A tryptophan offers its broad, flat ring from one strand of this target, a Peptidase M23 domain-containing protein from Spirochaetota. Tyrosines and aliphatic residues lie along the same site, with loops at its edges. Our binder is a nanobody, numbered sequentially along its chain and not by an antibody scheme. All structures and binding outcomes here are computed; none has been measured at the bench.

Target: MGGEPASTPAALLWPHPGKREALSGRITGALIYGQAGDRVLSVSTGLVVWVGPYRGFSRVVLIESENGYTYVYGGNEETLVAVGDRVRKGTQIGLLGRNAHQGIPQLYFLVYRDGVPVDPSQAPRS

Starting nanobody: DVQLVESGGGLVQPGGSLRLSCAASESLSEDDMLAWYRQGPGEQRELVAVIIGEDFRFYADSVKGRFTISRDNAKNMVYLLMSNLRPEDTAVYYCNRFGARPWGQGTQVTVSS

Backbone model:
Amino acid sequence: MGGEPASTPAALLWPHPGKREALSGRITGALIYGQAGDRVLSVSTGLVVWVGPYRGFSRVVLIESENGYTYVYGGNEETLVAVGDRVRKGTQIGLLGRNAHQGIPQLYFLVYRDGVPVDPSQAPRS
Amino acid sequence: DVQLVESGGGLVQPGGSLRLSCAASESLSEDDMLAWYRQGPGEQRELVAVIIGEDFRFYADSVKGRFTISRDNAKNMVYLLMSNLRPEDTAVYYCNRFGARPWGQGTQVTVSS
């Protein structure tokens, strides 16, 4: 059997394919750059446990997986899911907005397990 | 293990204000995801507010504009400032890391005339 065996990792799904930076300062997470109106995808199967405004003009979706991870997707201009919806990995959950102060379309992606931050690149994509 | 203990509940008139406190037994990580929940009589426990770090704050629609979650990491405290209270806010209020167990005993808030 040729080529790389099954231990070669597949490319990780991110909520948006744009350039990523680590969030600076004291918050563990990723900042992802895109264009207004771009699709925002759930990286996991899970239950939508929160949808709501953030700072009055941007919306956040929280999705909880069965294995105890919570995925936070901030920067949506519109959200396409509601609390109680179950989503699959790859489901579109929102549309990227322009965050007010700089006008730059930015997506915040944070992951927690039991309230403790997890590096988003190490979080499950199941 | 960090223990989180709620206090500050009581009886208050409609339209009144109350500040709930949540004391941690050890240092909280600066970017922990912390939450207030409540459970009214005969109801399921519901999320009221969430804070991540000092800047990311989220609220249930039913309390938005009336409640404020905050934290003081130097004192290992989380707070819920409740204003313009309504009888529907009557509940036992619980503080914890989001999604974590076990629950504390909570603190009772009763809003009645």

At the start, the binder's CDR2 and nearby framework lie against the target's Trp50, while its CDR1 and CDR3 meet the loops containing the target's Thr28 and Gly115. Each round changes the running best, which is initially this starting design.

## Round 1: G53I

The binder's Gly53, in CDR2, only grazes the target's Ile27. The G53I variant's predicted affinity probably rises above the running best. Isoleucine packs against the target's Arg26 and Ile27, although the binder's Lys64 loses touch with the target's Pro53. A branched hydrocarbon side chain plausibly fills space that glycine leaves empty. We carry G53I forward.

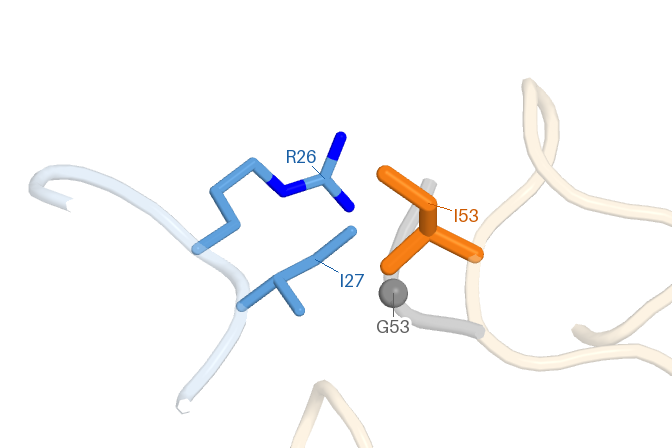
G53I beside the target's Arg26 and Ile27, with the old side chain in gray, the new one in orange and target residues in blue. Dashes in these pictures mark polar contacts in a single prediction; the text counts only contacts that most of the models share.

## Round 2: R97N

In CDR3, the binder's Arg97 rests against the target's Gly115 and Val116. With R97N, predicted binding suffers. Asparagine keeps the Gly115 contact and hydrogen-bonds to the backbone of the target's Asp114, but no longer reaches Val116. The new bond apparently cannot repay the lost packing, so arginine stays.

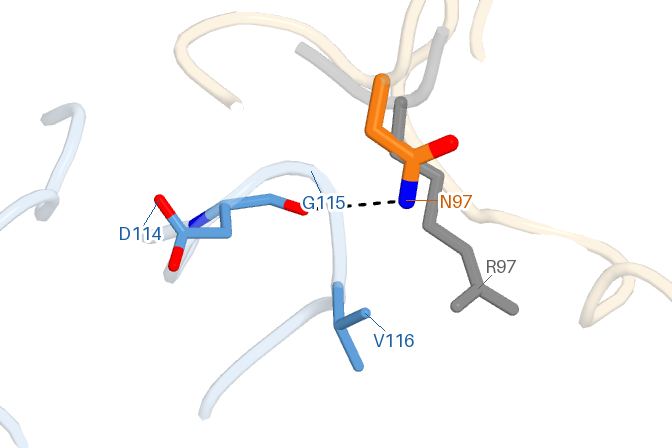
R97N with the target's Asp114, Gly115 and Val116.

## Round 3: I52R

The binder's Ile52, in CDR2, packs against the target's Tyr112. The I52R variant, set against the running best, is predicted to be a far weaker binder. No reliable pose emerges, so we have no new contacts to read. A long, charged side chain is probably hard to accommodate on this largely nonpolar surface.

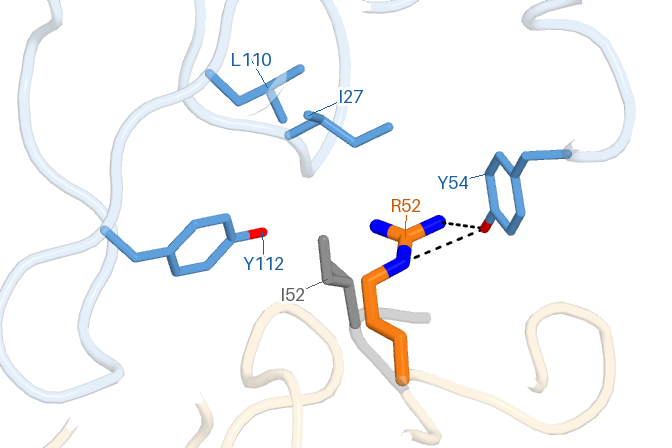
I52R with the target's Ile27, Tyr54, Leu110 and Tyr112.

## Round 4: D55E/F58L

Both swaps fall in CDR2. The binder's Asp55 makes a backbone hydrogen bond to the target's Tyr54, and its Phe58 lies against the target's Trp50 and Val60. Once D55E/F58L is introduced, the modeled interaction strengthens.

Glu55 keeps the backbone bond and adds a salt bridge to the target's Arg26, while Leu58 packs against the target's Trp50, Tyr54 and Leu62. Longer reach at one position and a neater fit at the other could each help, but this round cannot separate them. The pair joins the running best.

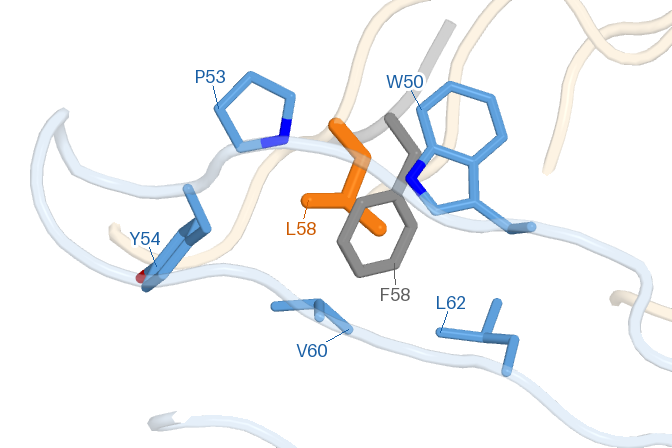
F58L with the target's Trp50, Pro53, Tyr54, Val60 and Leu62.

## Round 5: D31T

The binder's Asp31, in CDR1, packs against the target's Ile27 and Pro117 and hydrogen-bonds to both the side chain and backbone of Thr28. Its own backbone bonds to the target's Tyr112. What is modeled in this case is D31T, and it appears to impair binding. Threonine gives up that network and simply leans on the target's Arg26. Its hydroxyl seems a poor substitute for a carboxylate, and we keep Asp31.

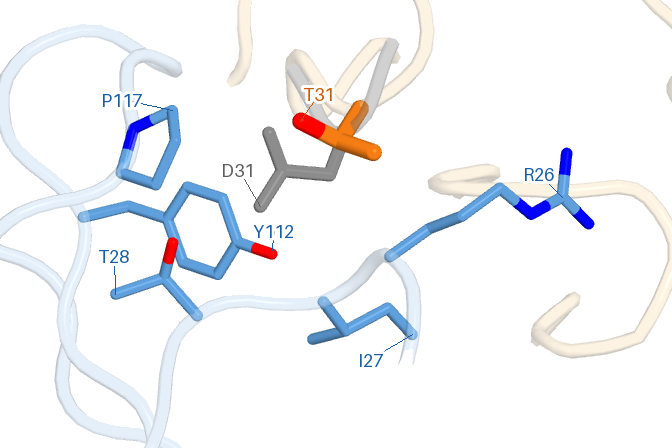
D31T with the target's Arg26, Ile27, Thr28, Tyr112 and Pro117.

## Round 6: E30Q

Next door in CDR1, the binder's Glu30 now only brushes the target's Arg26. The E30Q variant's computed affinity probably stays level with the running best. Glutamine packs against Arg26, and removing the charge has little apparent cost, which suggests that a salt bridge from here matters little. The running best is unchanged.

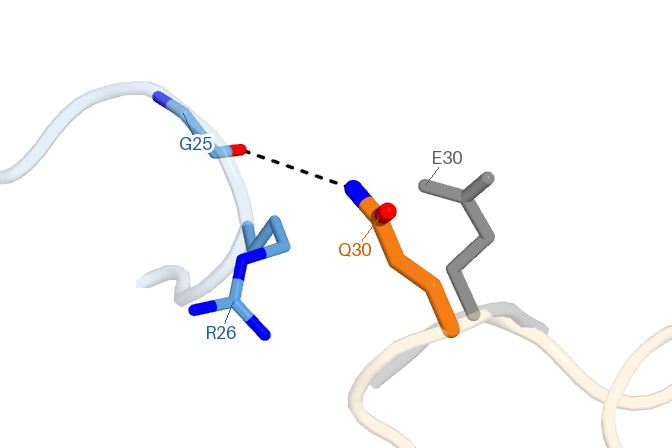
E30Q with the target's Gly25 and Arg26.

## Round 7: R97F

In the running best, the binder's Arg97 lies along the target's Asp114, Gly115 and Val116. With R97F, binding suffers in the prediction. Phenylalanine touches only Gly115. Like asparagine, it misses Val116, so arginine's long, flexible chain may be what lets it follow this loop. The swap is dropped.

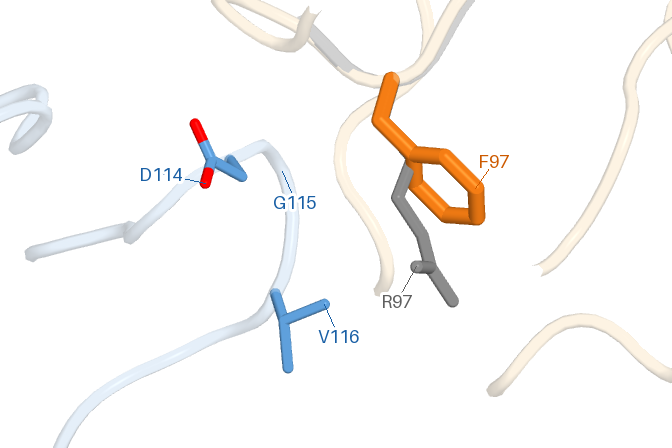
R97F with the target's Asp114, Gly115 and Val116.

## Round 8: F56L/R57S

In CDR2, the binder's Phe56 packs against the target's Tyr54, which the binder's Arg57 hardly meets. Set against the running best, the F56L/R57S variant is expected to be a weaker binder. Leucine still packs on Tyr54, and serine remains marginal. Elsewhere, the binder's Ile52 leaves the target's Ile27, and its Glu55 loses the salt bridge. The loop may be seated less well, though we cannot blame either swap alone. Neither is kept.

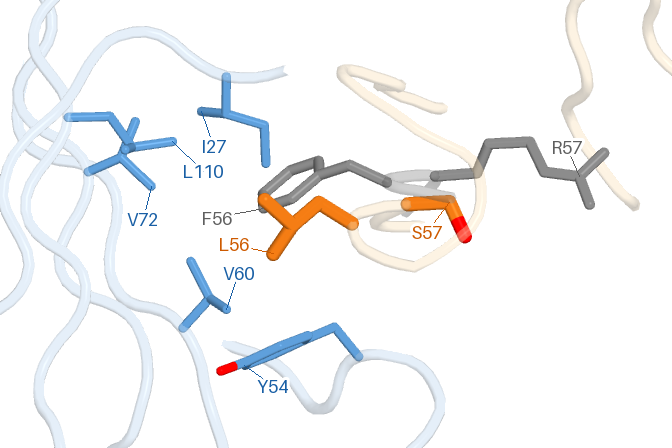
F56L/R57S with the target's Ile27, Tyr54, Val60, Val72 and Leu110.

## Round 9: E55R

The binder's Glu55 pairs with the target's Arg26 and makes a backbone hydrogen bond to its Tyr54. Once E55R is introduced, the predicted interaction weakens. The new arginine makes backbone bonds to the target's Tyr54 and Arg55 and packs on the latter, but the salt bridge is gone. A positive charge near the target's arginines is a likely liability, and we set the swap aside.

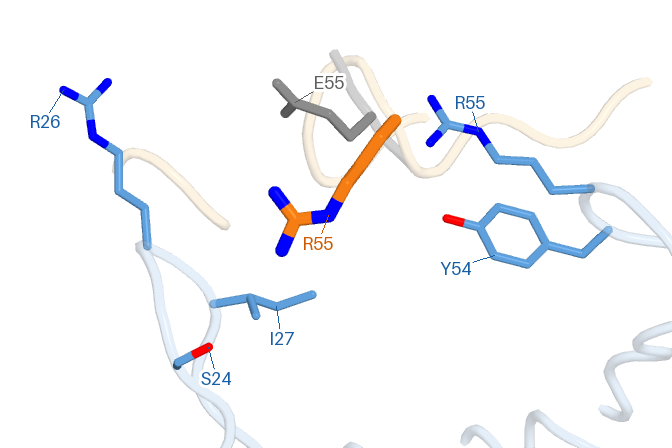
E55R with the target's Ser24, Arg26, Ile27, Tyr54 and Arg55.

## Round 10: I53W

The binder's Ile53 sits against the target's Arg26 and Ile27. Here we model I53W, and it appears to impair binding severely. The variant finds no trustworthy pose. Tryptophan is hydrophobic too, but its rigid double ring is presumably too large for the space that isoleucine occupies.

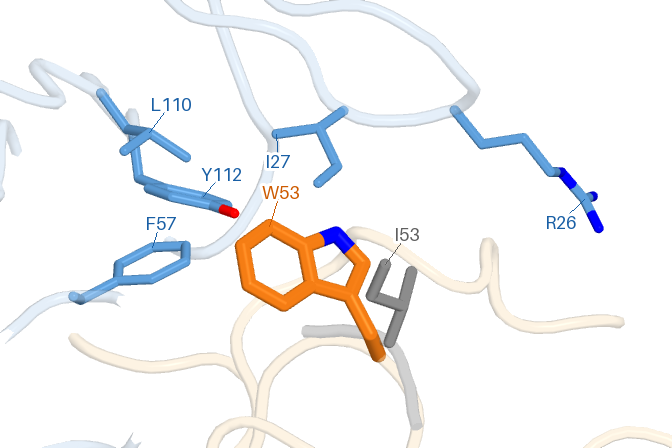
I53W with the target's Arg26, Ile27, Phe57, Leu110 and Tyr112.

## Round 11: D32E/R97G

The binder's Asp32, in CDR1, skims the target's Tyr112, Gly115, Val116 and Pro117, while its Arg97 packs along the target's Asp114 to Val116. The D32E/R97G variant's predicted affinity probably sinks far below the running best.

Glu32 packs on Gly115 and Val116, and Gly97 makes a backbone-to-backbone hydrogen bond with Gly115. Meanwhile, the binder's Asp31 loses its contact with the target's Ile27 and its backbone bond to Tyr112. Removing arginine and disturbing CDR1 may both contribute, and we discard the pair.

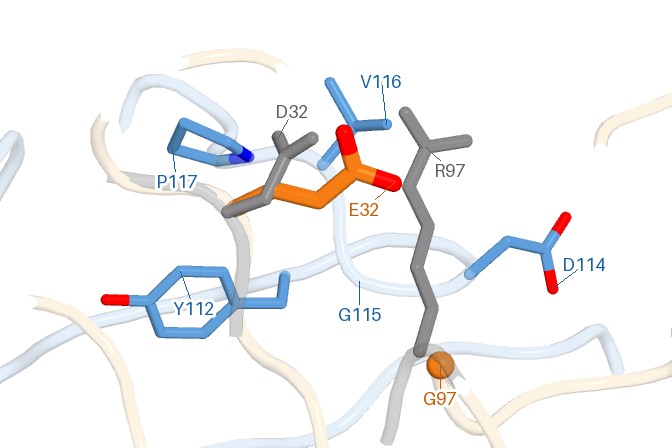
D32E/R97G with the target's Tyr112, Asp114, Gly115, Val116 and Pro117.

## Round 12: D31L

We return to the binder's Asp31, hydrogen-bonded to the target's Thr28 and Tyr112 and packed against Ile27 and Pro117. With D31L, computed binding suffers badly. Leucine touches only the target's Arg26, and the binder's Ile52 slips off Ile27. Leucine resembles aspartate in outline, but its side chain cannot hydrogen-bond. Together with threonine, it suggests that this spot depends on precise polar pairing, so aspartate stays.

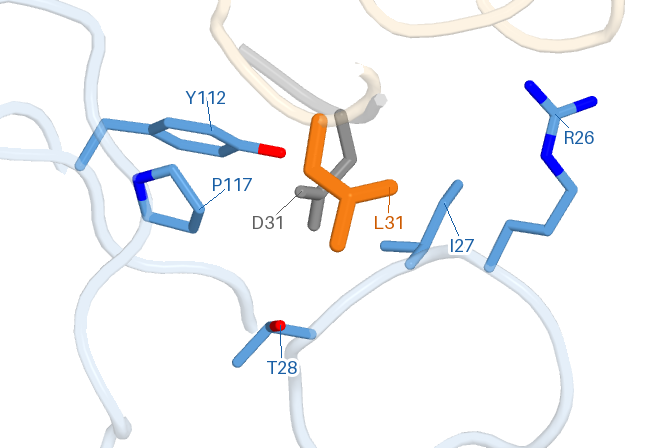
D31L with the target's Arg26, Ile27, Thr28, Tyr112 and Pro117.

## Round 13: L58K

The binder's Leu58 nestles against the target's Trp50, Tyr54 and Leu62. The L58K variant, set against the running best, is modeled as a weaker binder. Lysine keeps Trp50 and hydrogen-bonds to the backbone of the target's Gly52, but gives up the other packing. The binder's Glu55 also loses its salt bridge and backbone bond. This greasy patch seems to prefer a compact nonpolar group, and leucine remains.

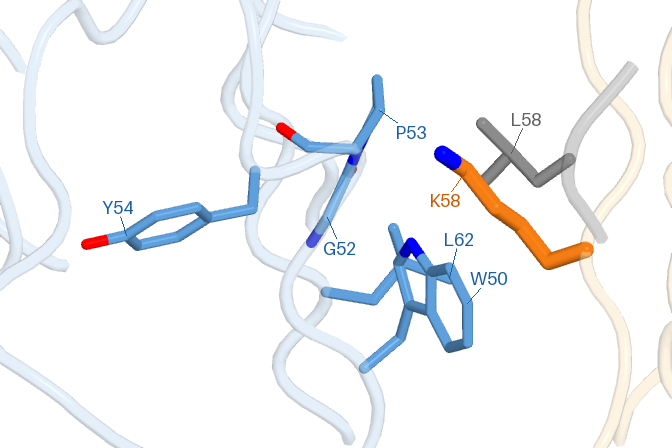
L58K with the target's Trp50, Gly52, Pro53, Tyr54 and Leu62.

## Round 14: I53K

Consider again the binder's Ile53, packed against the target's Arg26 and Ile27. Once I53K is introduced, the predicted interaction weakens sharply. The pose is too uncertain to interpret. A reasonable guess is that lysine brings positive charge close to Arg26 while giving up isoleucine's branched shape.

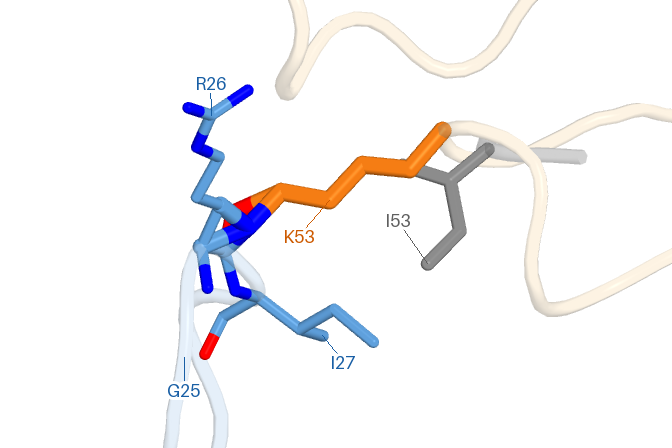
I53K with the target's Gly25, Arg26 and Ile27.

## Round 15: I53S

The same Ile53, with its contacts to the target's Arg26 and Ile27, now becomes serine. In the model, I53S appears to impair binding greatly. Serine scarcely reaches Ile27, and the binder's Glu55 loses its salt bridge. Compare glycine, tryptophan and lysine: the position seems to need a side chain that is both nonpolar and medium-sized. Isoleucine stays.

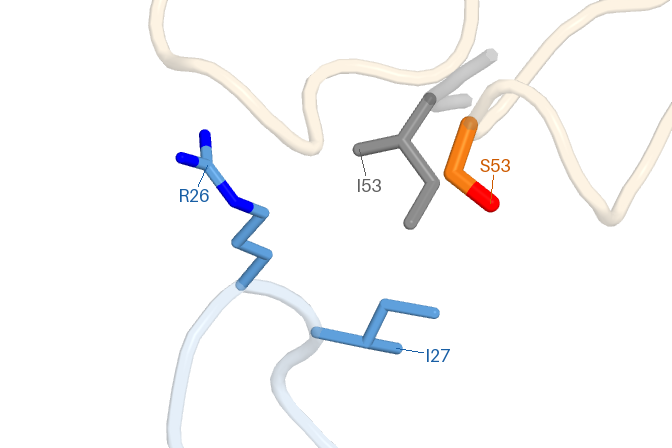
I53S with the target's Arg26 and Ile27.

## Round 16: E55L

The binder's Glu55 still holds its salt bridge to the target's Arg26 and its backbone bond to Tyr54. The E55L variant's modeled affinity probably rises above the running best.

Leucine gives up those bonds and packs against the target's Tyr54, Arg55 and Tyr108. Its neighbors adjust as well: the binder's Ile52 trades the target's Ile27 for Leu62 and Val72, and its Ile53 reaches the target's Leu110. An exposed salt bridge competes with water, so covering nonpolar surface may be worth more here. We carry E55L forward.

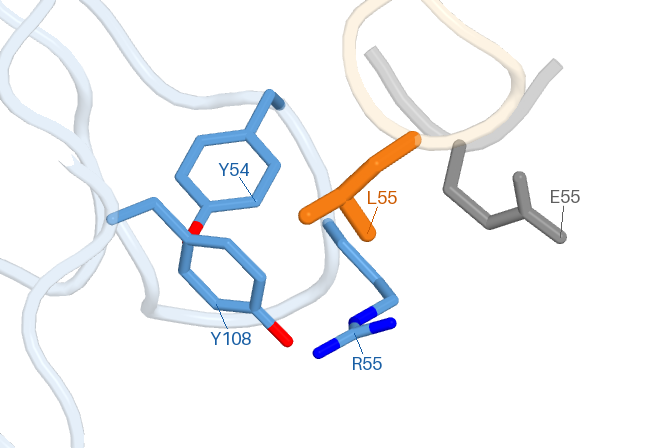
E55L with the target's Tyr54, Arg55 and Tyr108, the old binder laid onto the new pose.

## Round 17: L58F

The binder's Leu58 now contacts the target's Trp50, Val60 and Leu62, and L58F restores the starting residue. With this swap, predicted binding suffers greatly. Phenylalanine packs on the target's Trp50, Tyr54 and Val60. Some contacts appear elsewhere, including a salt bridge from the binder's Glu54 to the target's Arg26, but the binder's Ile52 and Ile53 lose their newly gained packing.

The larger ring probably keeps CDR2 from settling closely. This isolates leucine's advantage at position 58, at least alongside Leu55, and we keep it.

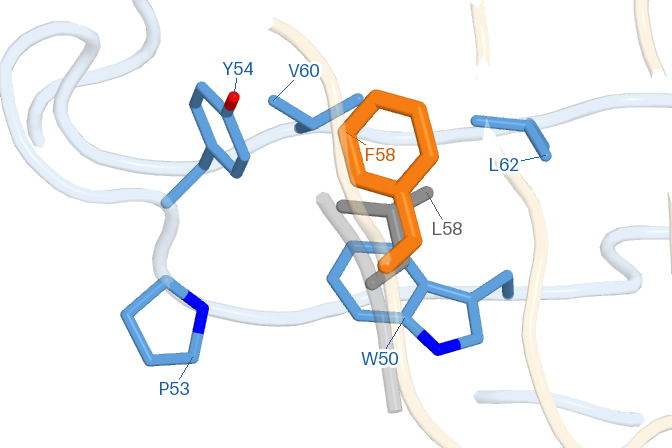
L58F with the target's Trp50, Pro53, Tyr54, Val60 and Leu62.

## Round 18: F56M/F98L

The binder's Phe56 packs against the target's Tyr54, Val60, Gly74 and Tyr108. In CDR3, its Phe98 rests on the target's Thr70 and makes a backbone-to-backbone bond with Gly115. Set against the running best, the F56M/F98L variant is predicted to be a much weaker binder.

The pose shifts, leaving Met56 with only Tyr54 and Leu98 with only the backbone bond. The rings may help hold the binder in place, but their separate contributions are unresolved. Neither swap is kept.

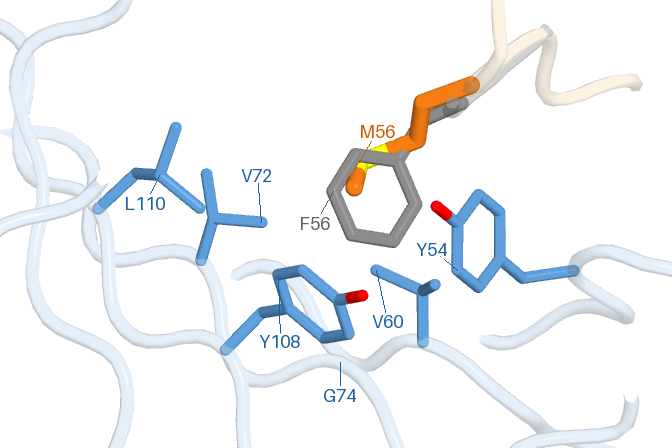
F56M with the target's Tyr54, Val60, Val72, Gly74, Tyr108 and Leu110.

## What the target wants

The best design overall comes from round 16 and differs from the start by G53I/D55L/F58L. Its modeled interface is confident, and it is predicted to bind far better than the starting nanobody.

Final nanobody: DVQLVESGGGLVQPGGSLRLSCAASESLSEDDMLAWYRQGPGEQRELVAVIIIELFRLYADSVKGRFTISRDNAKNMVYLLMSNLRPEDTAVYYCNRFGARPWGQGTQVTVSS

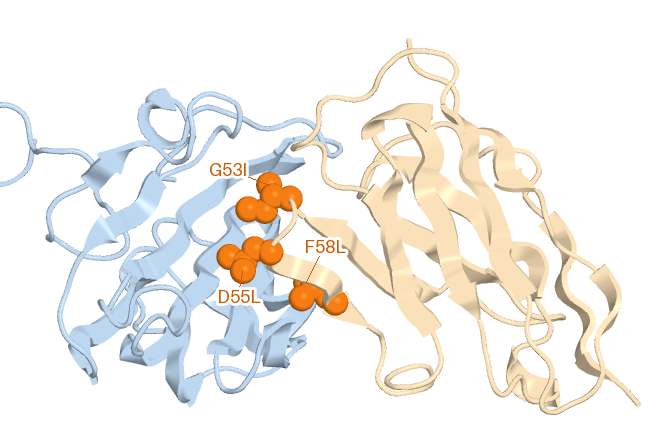
The final complex, with the target in pale blue, the binder in pale orange and the side chains that differ from the start as orange spheres.

Above all, the predictions favor a closely fitted, nonpolar CDR2. The binder's Ile52 covers the target's Leu62, Val72 and Tyr112, and its Ile53 meets Ile27 and Leu110. Its Leu55 lies against the target's Tyr54, Arg55 and Tyr108, and its Leu58 against Trp50, Val60 and Leu62. Branched aliphatic side chains suit all these positions. The binder's Phe56 and Phe98 also seem worth keeping, although each was replaced only as part of a pair.

At the flanking loops, the predictions favor polar residues: aspartate at binder position 31, hydrogen-bonded to the target's Thr28, and arginine at 97, reaching the target's Val116. The binder's Met33 and Phe98 add backbone bonds to the target's Gly115, while binder position 30 accepts either glutamate or glutamine.

The predictions argue against positive charge at binder positions 52, 53, 55 and 58, against bulky rings at 53 and 58, and against a small side chain at 53. They favor a snug fit across CDR2 even at the price of a salt bridge, provided Asp31 keeps its hydrogen bonds.